# Mutating a minibinder against a bacterial amidase

The target was a bacterial N-acetylmuramoyl-L-alanine amidase.

Target sequence: MFVSLHCNHSDNPEASGIEVYSSKKQGEYSKESVFIGYQIEKVFCETIGYQSRGVKFANFQVLRETVEYCTSILLELGFLSNWDEGSYILDNNNIERIALSILISIKKSIKL

Starting binder: DSKELESKVEVASSGIIFHVQAYTKKEFKEYKQAQKLQVKLVNMLDNGKEVTMEDAKNAKKKLQ

Folding the sequences together gives this model.
Amino acid sequence: MFVSLHCNHSDNPEASGIEVYSSKKQGEYSKESVFIGYQIEKVFCETIGYQSRGVKFANFQVLRETVEYCTSILLELGFLSNWDEGSYILDNNNIERIALSILISIKKSIKL
Amino acid sequence: DSKELESKVEVASSGIIFHVQAYTKKEFKEYKQAQKLQVKLVNMLDNGKEVTMEDAKNAKKKLQ
Repeated sequence: MFVSLHCNHSDNPEASGIEVYSSKKQGEYSKESVFIGYQIEKVFCETIGYQSRGVKFANFQVLRETVEYCTSILLELGFLSNWDEGSYILDNNNIERIALSILISIKKSIKL
Repeated sequence: DSKELESKVEVASSGIIFHVQAYTKKEFKEYKQAQKLQVKLVNMLDNGKEVTMEDAKNAKKKLQ
């Protein structure tokens, strides 16, 4: 399983929520990557109240190069350009909560 | 010039690969810190441990 960690930015300061990217290039793990992406967004909504923005497709090199070998996703963990989310993400007390939400998502995803 | 893309891969004991990248040194440092925390928590989970908020706080403290 390949997981890229990132925070989003938008010219629209109202943009908010979690989104997960899967590779535009289809591979053996593309269906699993999409499924896990939706599970992660559900966990973030349930644990810390993030809005789900769905699973999106992009031609990111790190995803394109890995999707043939394992589940491959890029997490956009909210928008630093949004005042409320940016304040939440940068608050030292919330870093652990975000990390636990990712861990719960991974635990659910690797269970058969 | 600090606009060059920096990236790092860390592999947890389970084989899960975490990747971060950023164009600024400040963002890259923050992402690397988050990456290290995530690897540590996944490693604790792989040991059959329940991972609590206190465990996450302690893990973050040790990475400082």

All structures and binding outcomes here were computed, and none was checked by experiment.

## The binder's second strand and first helix

The first step was I16V/F18Y/E30Q/L41E. Binder F18 lay against target V3, L5 and I106, and L41 against target A99 and L103, while I16 and E30 made only glancing contact. Predicted affinity fell sharply, and no reliable pose emerged. Adding a hydroxyl and a charge to hydrophobic contacts may have been costly, but no mutation was isolated.

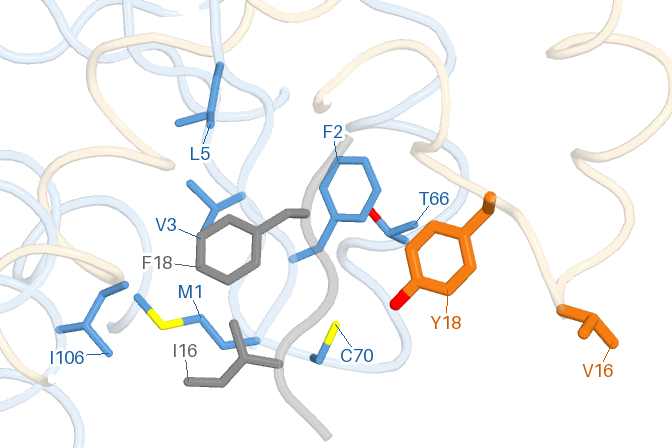
F18Y and I16V on the parent's pose near target M1, V3, L5 and I106, with old side chains gray, new ones orange and target residues blue. Dashes in these pictures mark polar contacts in a single prediction; the text goes by what most predictions agree on, which may be fewer bonds.

Next came I17L. Binder I17 formed backbone hydrogen bonds with target M1 and V3 and rested on F2. The mutation was predicted to be affinity-neutral. Leucine kept all these contacts, but the parent sequence stayed.

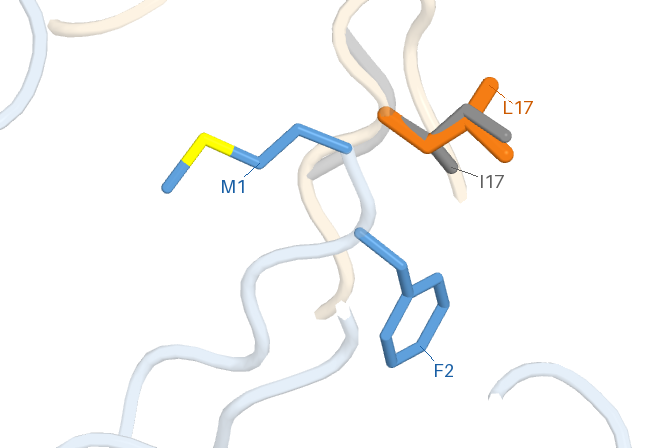
I17L beside target M1 and F2.

Y31V replaced a helix tyrosine that lay against target H6 and C7 and hydrogen-bonded to the C7 backbone. It made a much poorer binder in the prediction. Valine only grazed C7, probably lacking the reach of the ring and its hydroxyl.

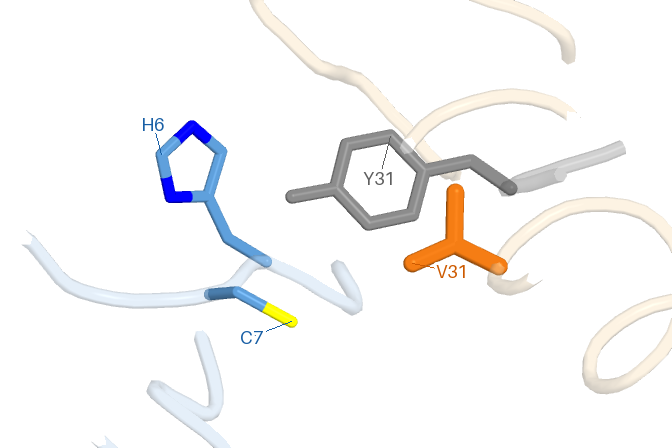
Y31V beside target H6 and C7.

H19F altered a strand residue that touched target F2, S4 and V62, hydrogen-bonded to S4 and paired with the backbone of V3 and L5. This variant was a stronger predicted binder and became the parent sequence. Phenylalanine lost the S4 hydrogen bond but kept the rest, and binder Q21 now paired with target L5. A nonpolar ring probably suited F2 and V62 better.

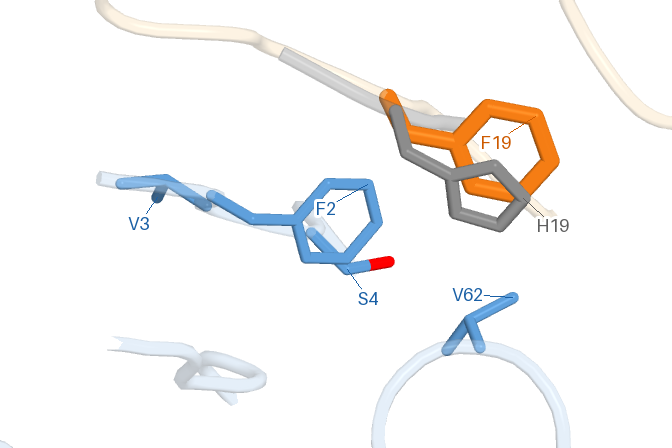
H19F among target F2, V3, S4 and V62.

I17P changed the residue paired with target M1 and V3. Once it was introduced, the modelled interaction weakened greatly, leaving no trustworthy pose. Proline has no amide hydrogen to donate, so it probably broke the strand pairing.

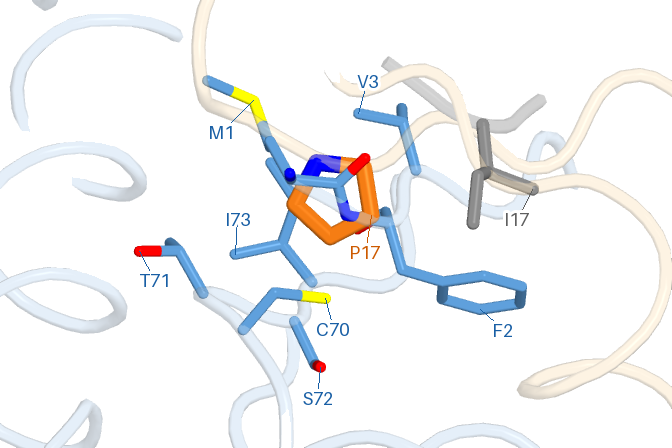
I17P on the parent's pose near target M1, F2 and V3.

## Along the binder's helices

The next step was E4Q/I16L/L37G/A56M. Binder E4 hydrogen-bonded to target H6, I16 touched M1, L37 covered E96 and A99, and A56 brushed E96. Per the model, recognition was probably severely impaired, and no dependable pose was found. Glycine removes packing and destabilizes helices, making L37G one plausible cause among the four.

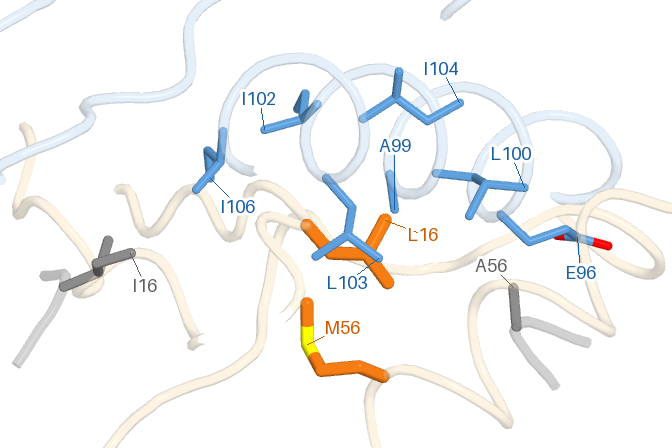
I16L and A56M on the parent's pose near target E96, L100, L103 and I106.

Then came D1E/A34L/L45A/D46S. Binder A34 scarcely reached target L5 and I95, L45 lay against target L103 and K107, and D1 and D46 had no lasting contact. Predicted affinity rose, and all four mutations entered the parent sequence. L34 now met target L5, I98 and A99, while A45 kept only L103, S46 grazed L112 and E1 remained free. Filling hydrophobic space at position 34 may have helped, though it was never tested alone.

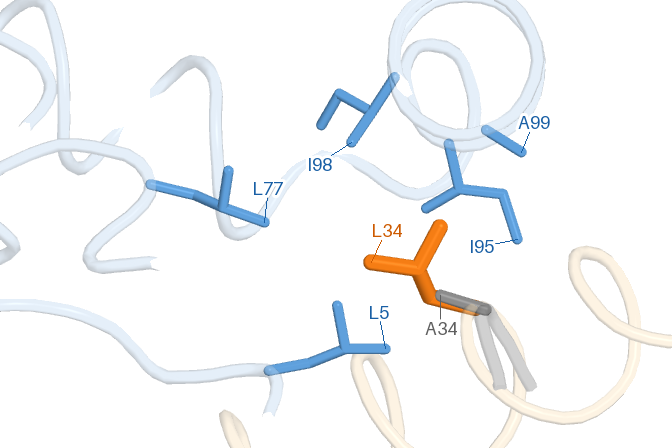
A34L among target L5, I95, I98 and A99.

## Around target V62 and L90

F19E/Y23F/E30Q/A56F followed. Binder F19 sat on target F2, S4 and V62, and Y23 grazed H6. E30 touched target L90 and hydrogen-bonded to N92, and A56 touched E96. The set was predicted to be strongly affinity-reducing. E19 gained a hydrogen bond to target S4 but lost V62, Q30 lost N92, and F56 met L100 instead of E96. A charge beside hydrophobic target F2 may have contributed.

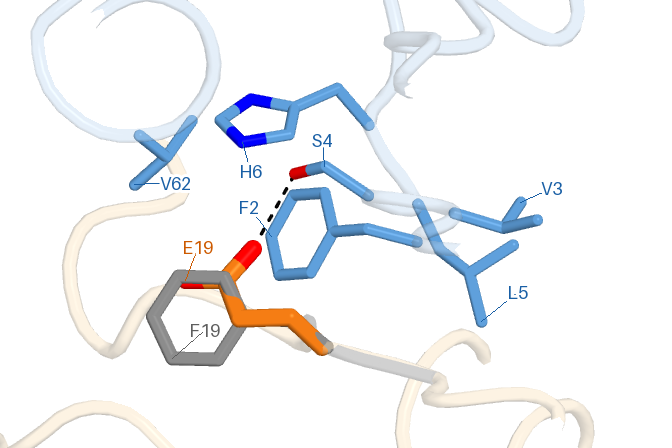
F19E among target F2, S4 and V62.

F19H put histidine back in place of the ring on target F2, S4 and V62. It made a far poorer predicted binder. Histidine kept those contacts and restored the S4 hydrogen bond, but the binder adopted a different pose. This again suggested that a nonpolar ring mattered more than that bond.

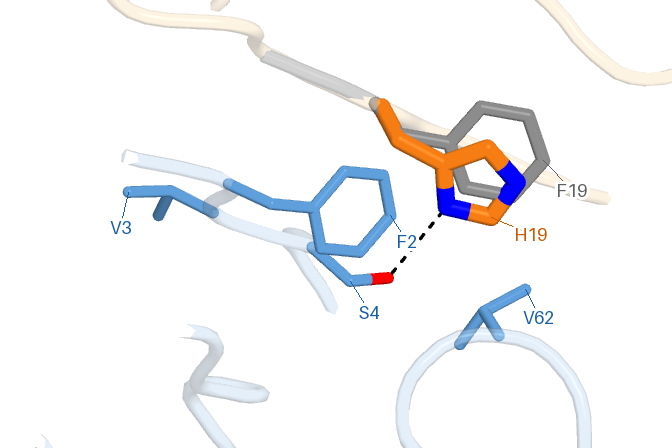
F19H among target F2, S4 and V62.

E30R reversed the charge next to target L90 and N92. The variant was predicted to bind about as well as the parent sequence, which was retained. Arginine touched target L90, N92 and I95 and hydrogen-bonded to the L90 backbone instead of N92. The site apparently accepted a long polar side chain of either charge.

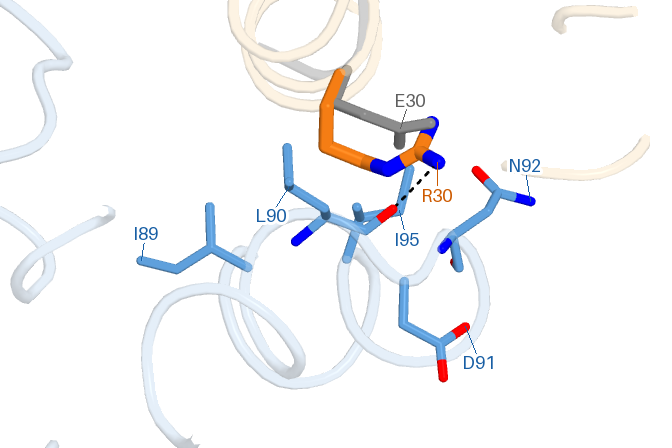
E30R near target L90, N92 and I95.

## Along target M1 to C7

The next step was Q21Y/Y31L/V42I/V51Y. Binder Q21 paired with target L5, and Y31 contacted target L5, H6, C7, L77 and I89. V42 touched target L112, and V51 touched L103. With these mutations, the modelled interaction became much weaker and the pose shifted. Y21 traded its pairing for contact with target H6, Y51 moved to L100, and L31 and I42 held no stable contacts. As with Y31V, losing the tyrosine probably hurt, though here it was not isolated.

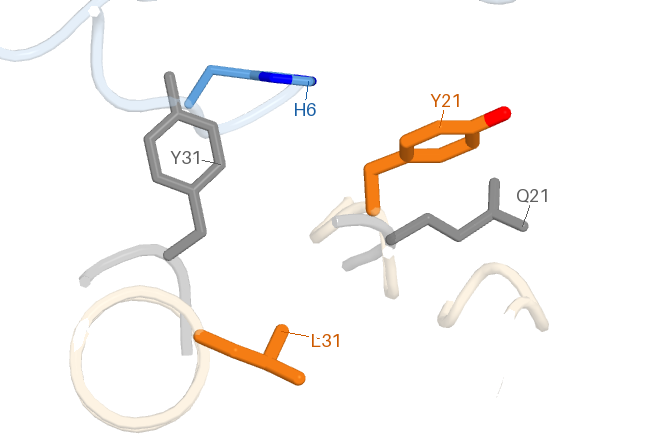
Y31L and Q21Y near target H6, with the old binder laid onto the new pose.

I17L was tried again on the current parent sequence, where I17 still paired with target M1 and V3 and touched F2. Per the model, it probably impaired recognition severely. Leucine kept those contacts, but the pose differed. The local contacts did not explain why a previously tolerated mutation now cost so much.

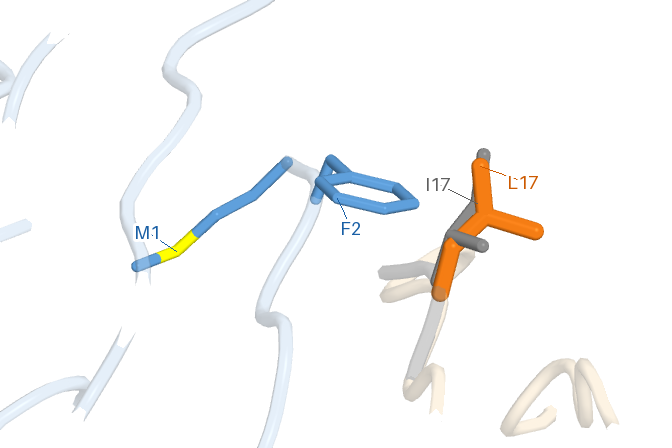
I17L beside target M1 and F2.

I17P was also repeated at this strand-pairing position. Predicted affinity dropped steeply. Proline only brushed target M1, with both backbone pairings and the F2 contact gone, consistent with its missing amide hydrogen.

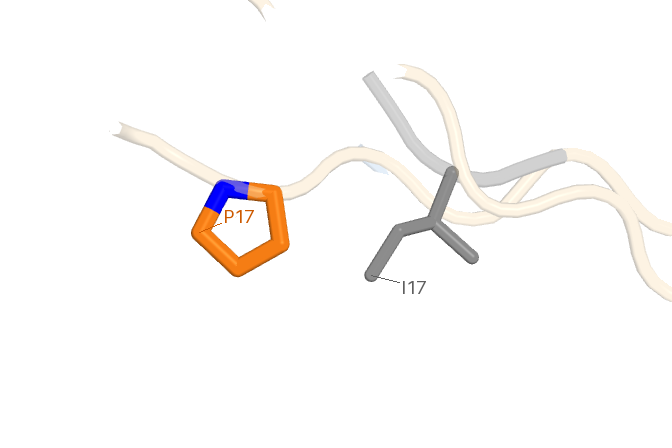
I17P with the old binder laid onto the new pose and no target residue close enough to draw.

Q21R changed the residue whose backbone bonded to target L5. It was classed as strongly affinity-reducing in the prediction. Like tyrosine, arginine touched target H6 but lost the pairing. The pose shifted, and binder I16 left target M1 and I110, suggesting that the disturbance ran along the strand.

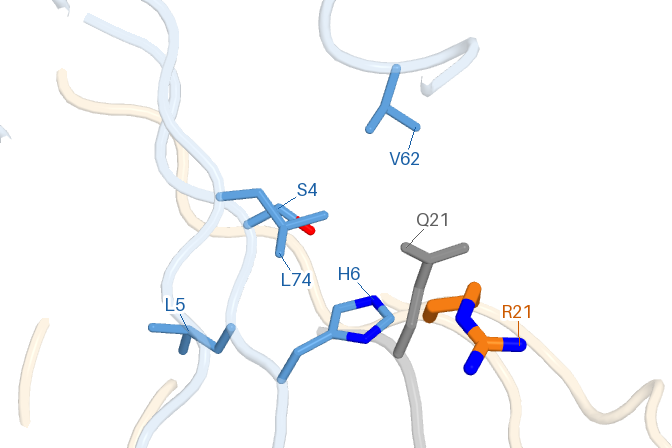
Q21R near target S4, L5 and H6.

E4H/I16L/F19I/E27N came next. Binder E4 hydrogen-bonded to target H6, I16 touched M1 and I110, F19 covered F2, S4 and V62, and E27 touched L80. The combination made a much poorer predicted binder, with a shifted pose. H4 and N27 had no persistent contacts, and L16 swapped target I110 for I106. I19 kept its backbone pairing and target F2 but lost S4 and V62. The ring's absence may have been one cause.

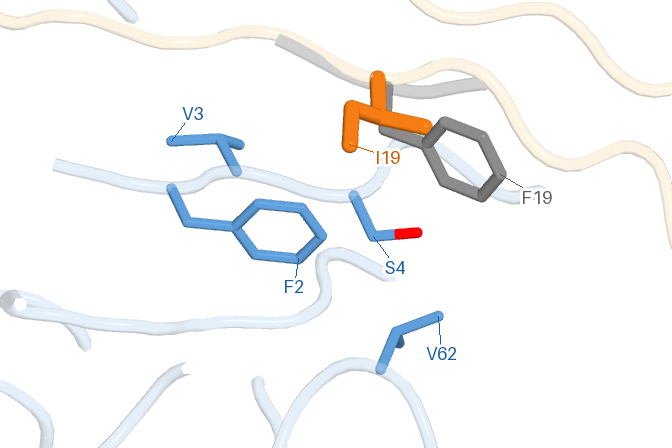
F19I near target F2, S4 and V62.

## The target loop around L90

In Q21H/E27I/E30Q/S46V, the old binder residues were Q21, paired with target L5, E27 on L80, E30 on L90 and N92, and S46, which grazed L112. This variant was predicted to be about equally effective, and the parent sequence stayed. H21 kept the pairing, hydrogen-bonded to target S4 and touched H6. I27 met target L80, I89 and L90, Q30 hydrogen-bonded to N92 and the backbone of I89, L90 and D91, and V46 rested on L112. Binder I16 exchanged target I110 for I106. The added contacts brought no clear predicted gain, for reasons they did not reveal.

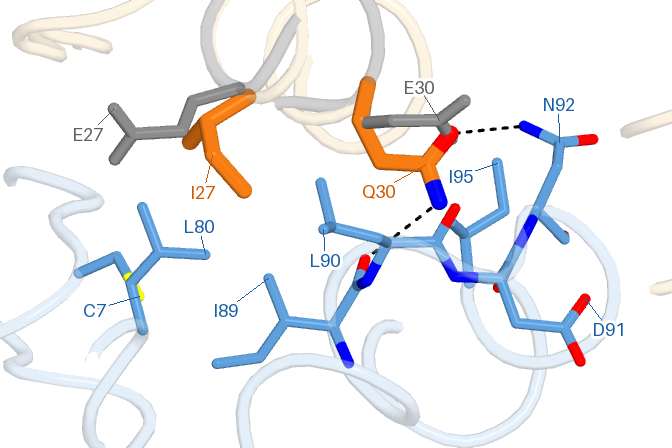
E30Q and E27I near target L80, I89, L90, D91 and N92.

## What the target wants

The best design carried D1E/H19F/A34L/L45A/D46S. It had a confidently modelled interface and was predicted to bind far better than the start.

Final binder: ESKELESKVEVASSGIIFFVQAYTKKEFKEYKQLQKLQVKLVNMASNGKEVTMEDAKNAKKKLQ

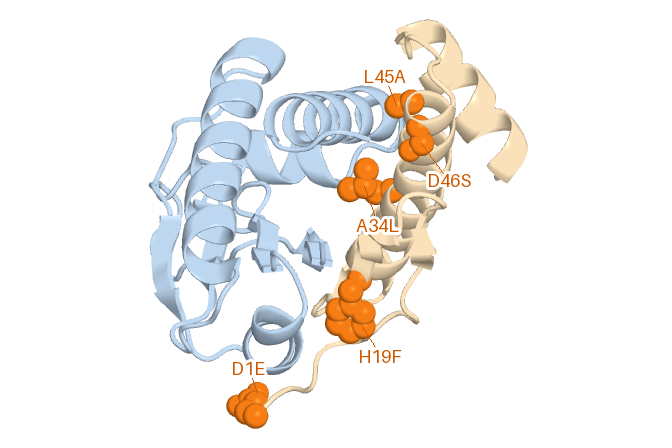
The final complex, with the target pale blue, the binder pale orange and side chains that differ from the start as orange spheres.

The predictions favored a binder strand paired with target M1, V3 and L5 through positions 17, 19 and 21. Isoleucine was the safest choice at 17, and phenylalanine at 19, against target F2 and V62. Position 21 did best with residues that kept the pairing: glutamine, or histidine in one combination.

On the first helix, they favored tyrosine at 31 against target H6 and C7. The best design also placed hydrophobic F18, L34, L37 and L41 on the target surface spanning V3, L5, I95, I98, A99 and I106, although their individual contributions were untested. Binder K60, never mutated, formed a salt bridge with target E96, while position 30 accepted either charge.

The predictions disfavored proline at 17, histidine at 19, arginine at 21 and smaller aliphatic residues at 31. Even conservative I17L was tolerated in one parent sequence and costly in another, so a neutral mutation needs rechecking whenever the background changes.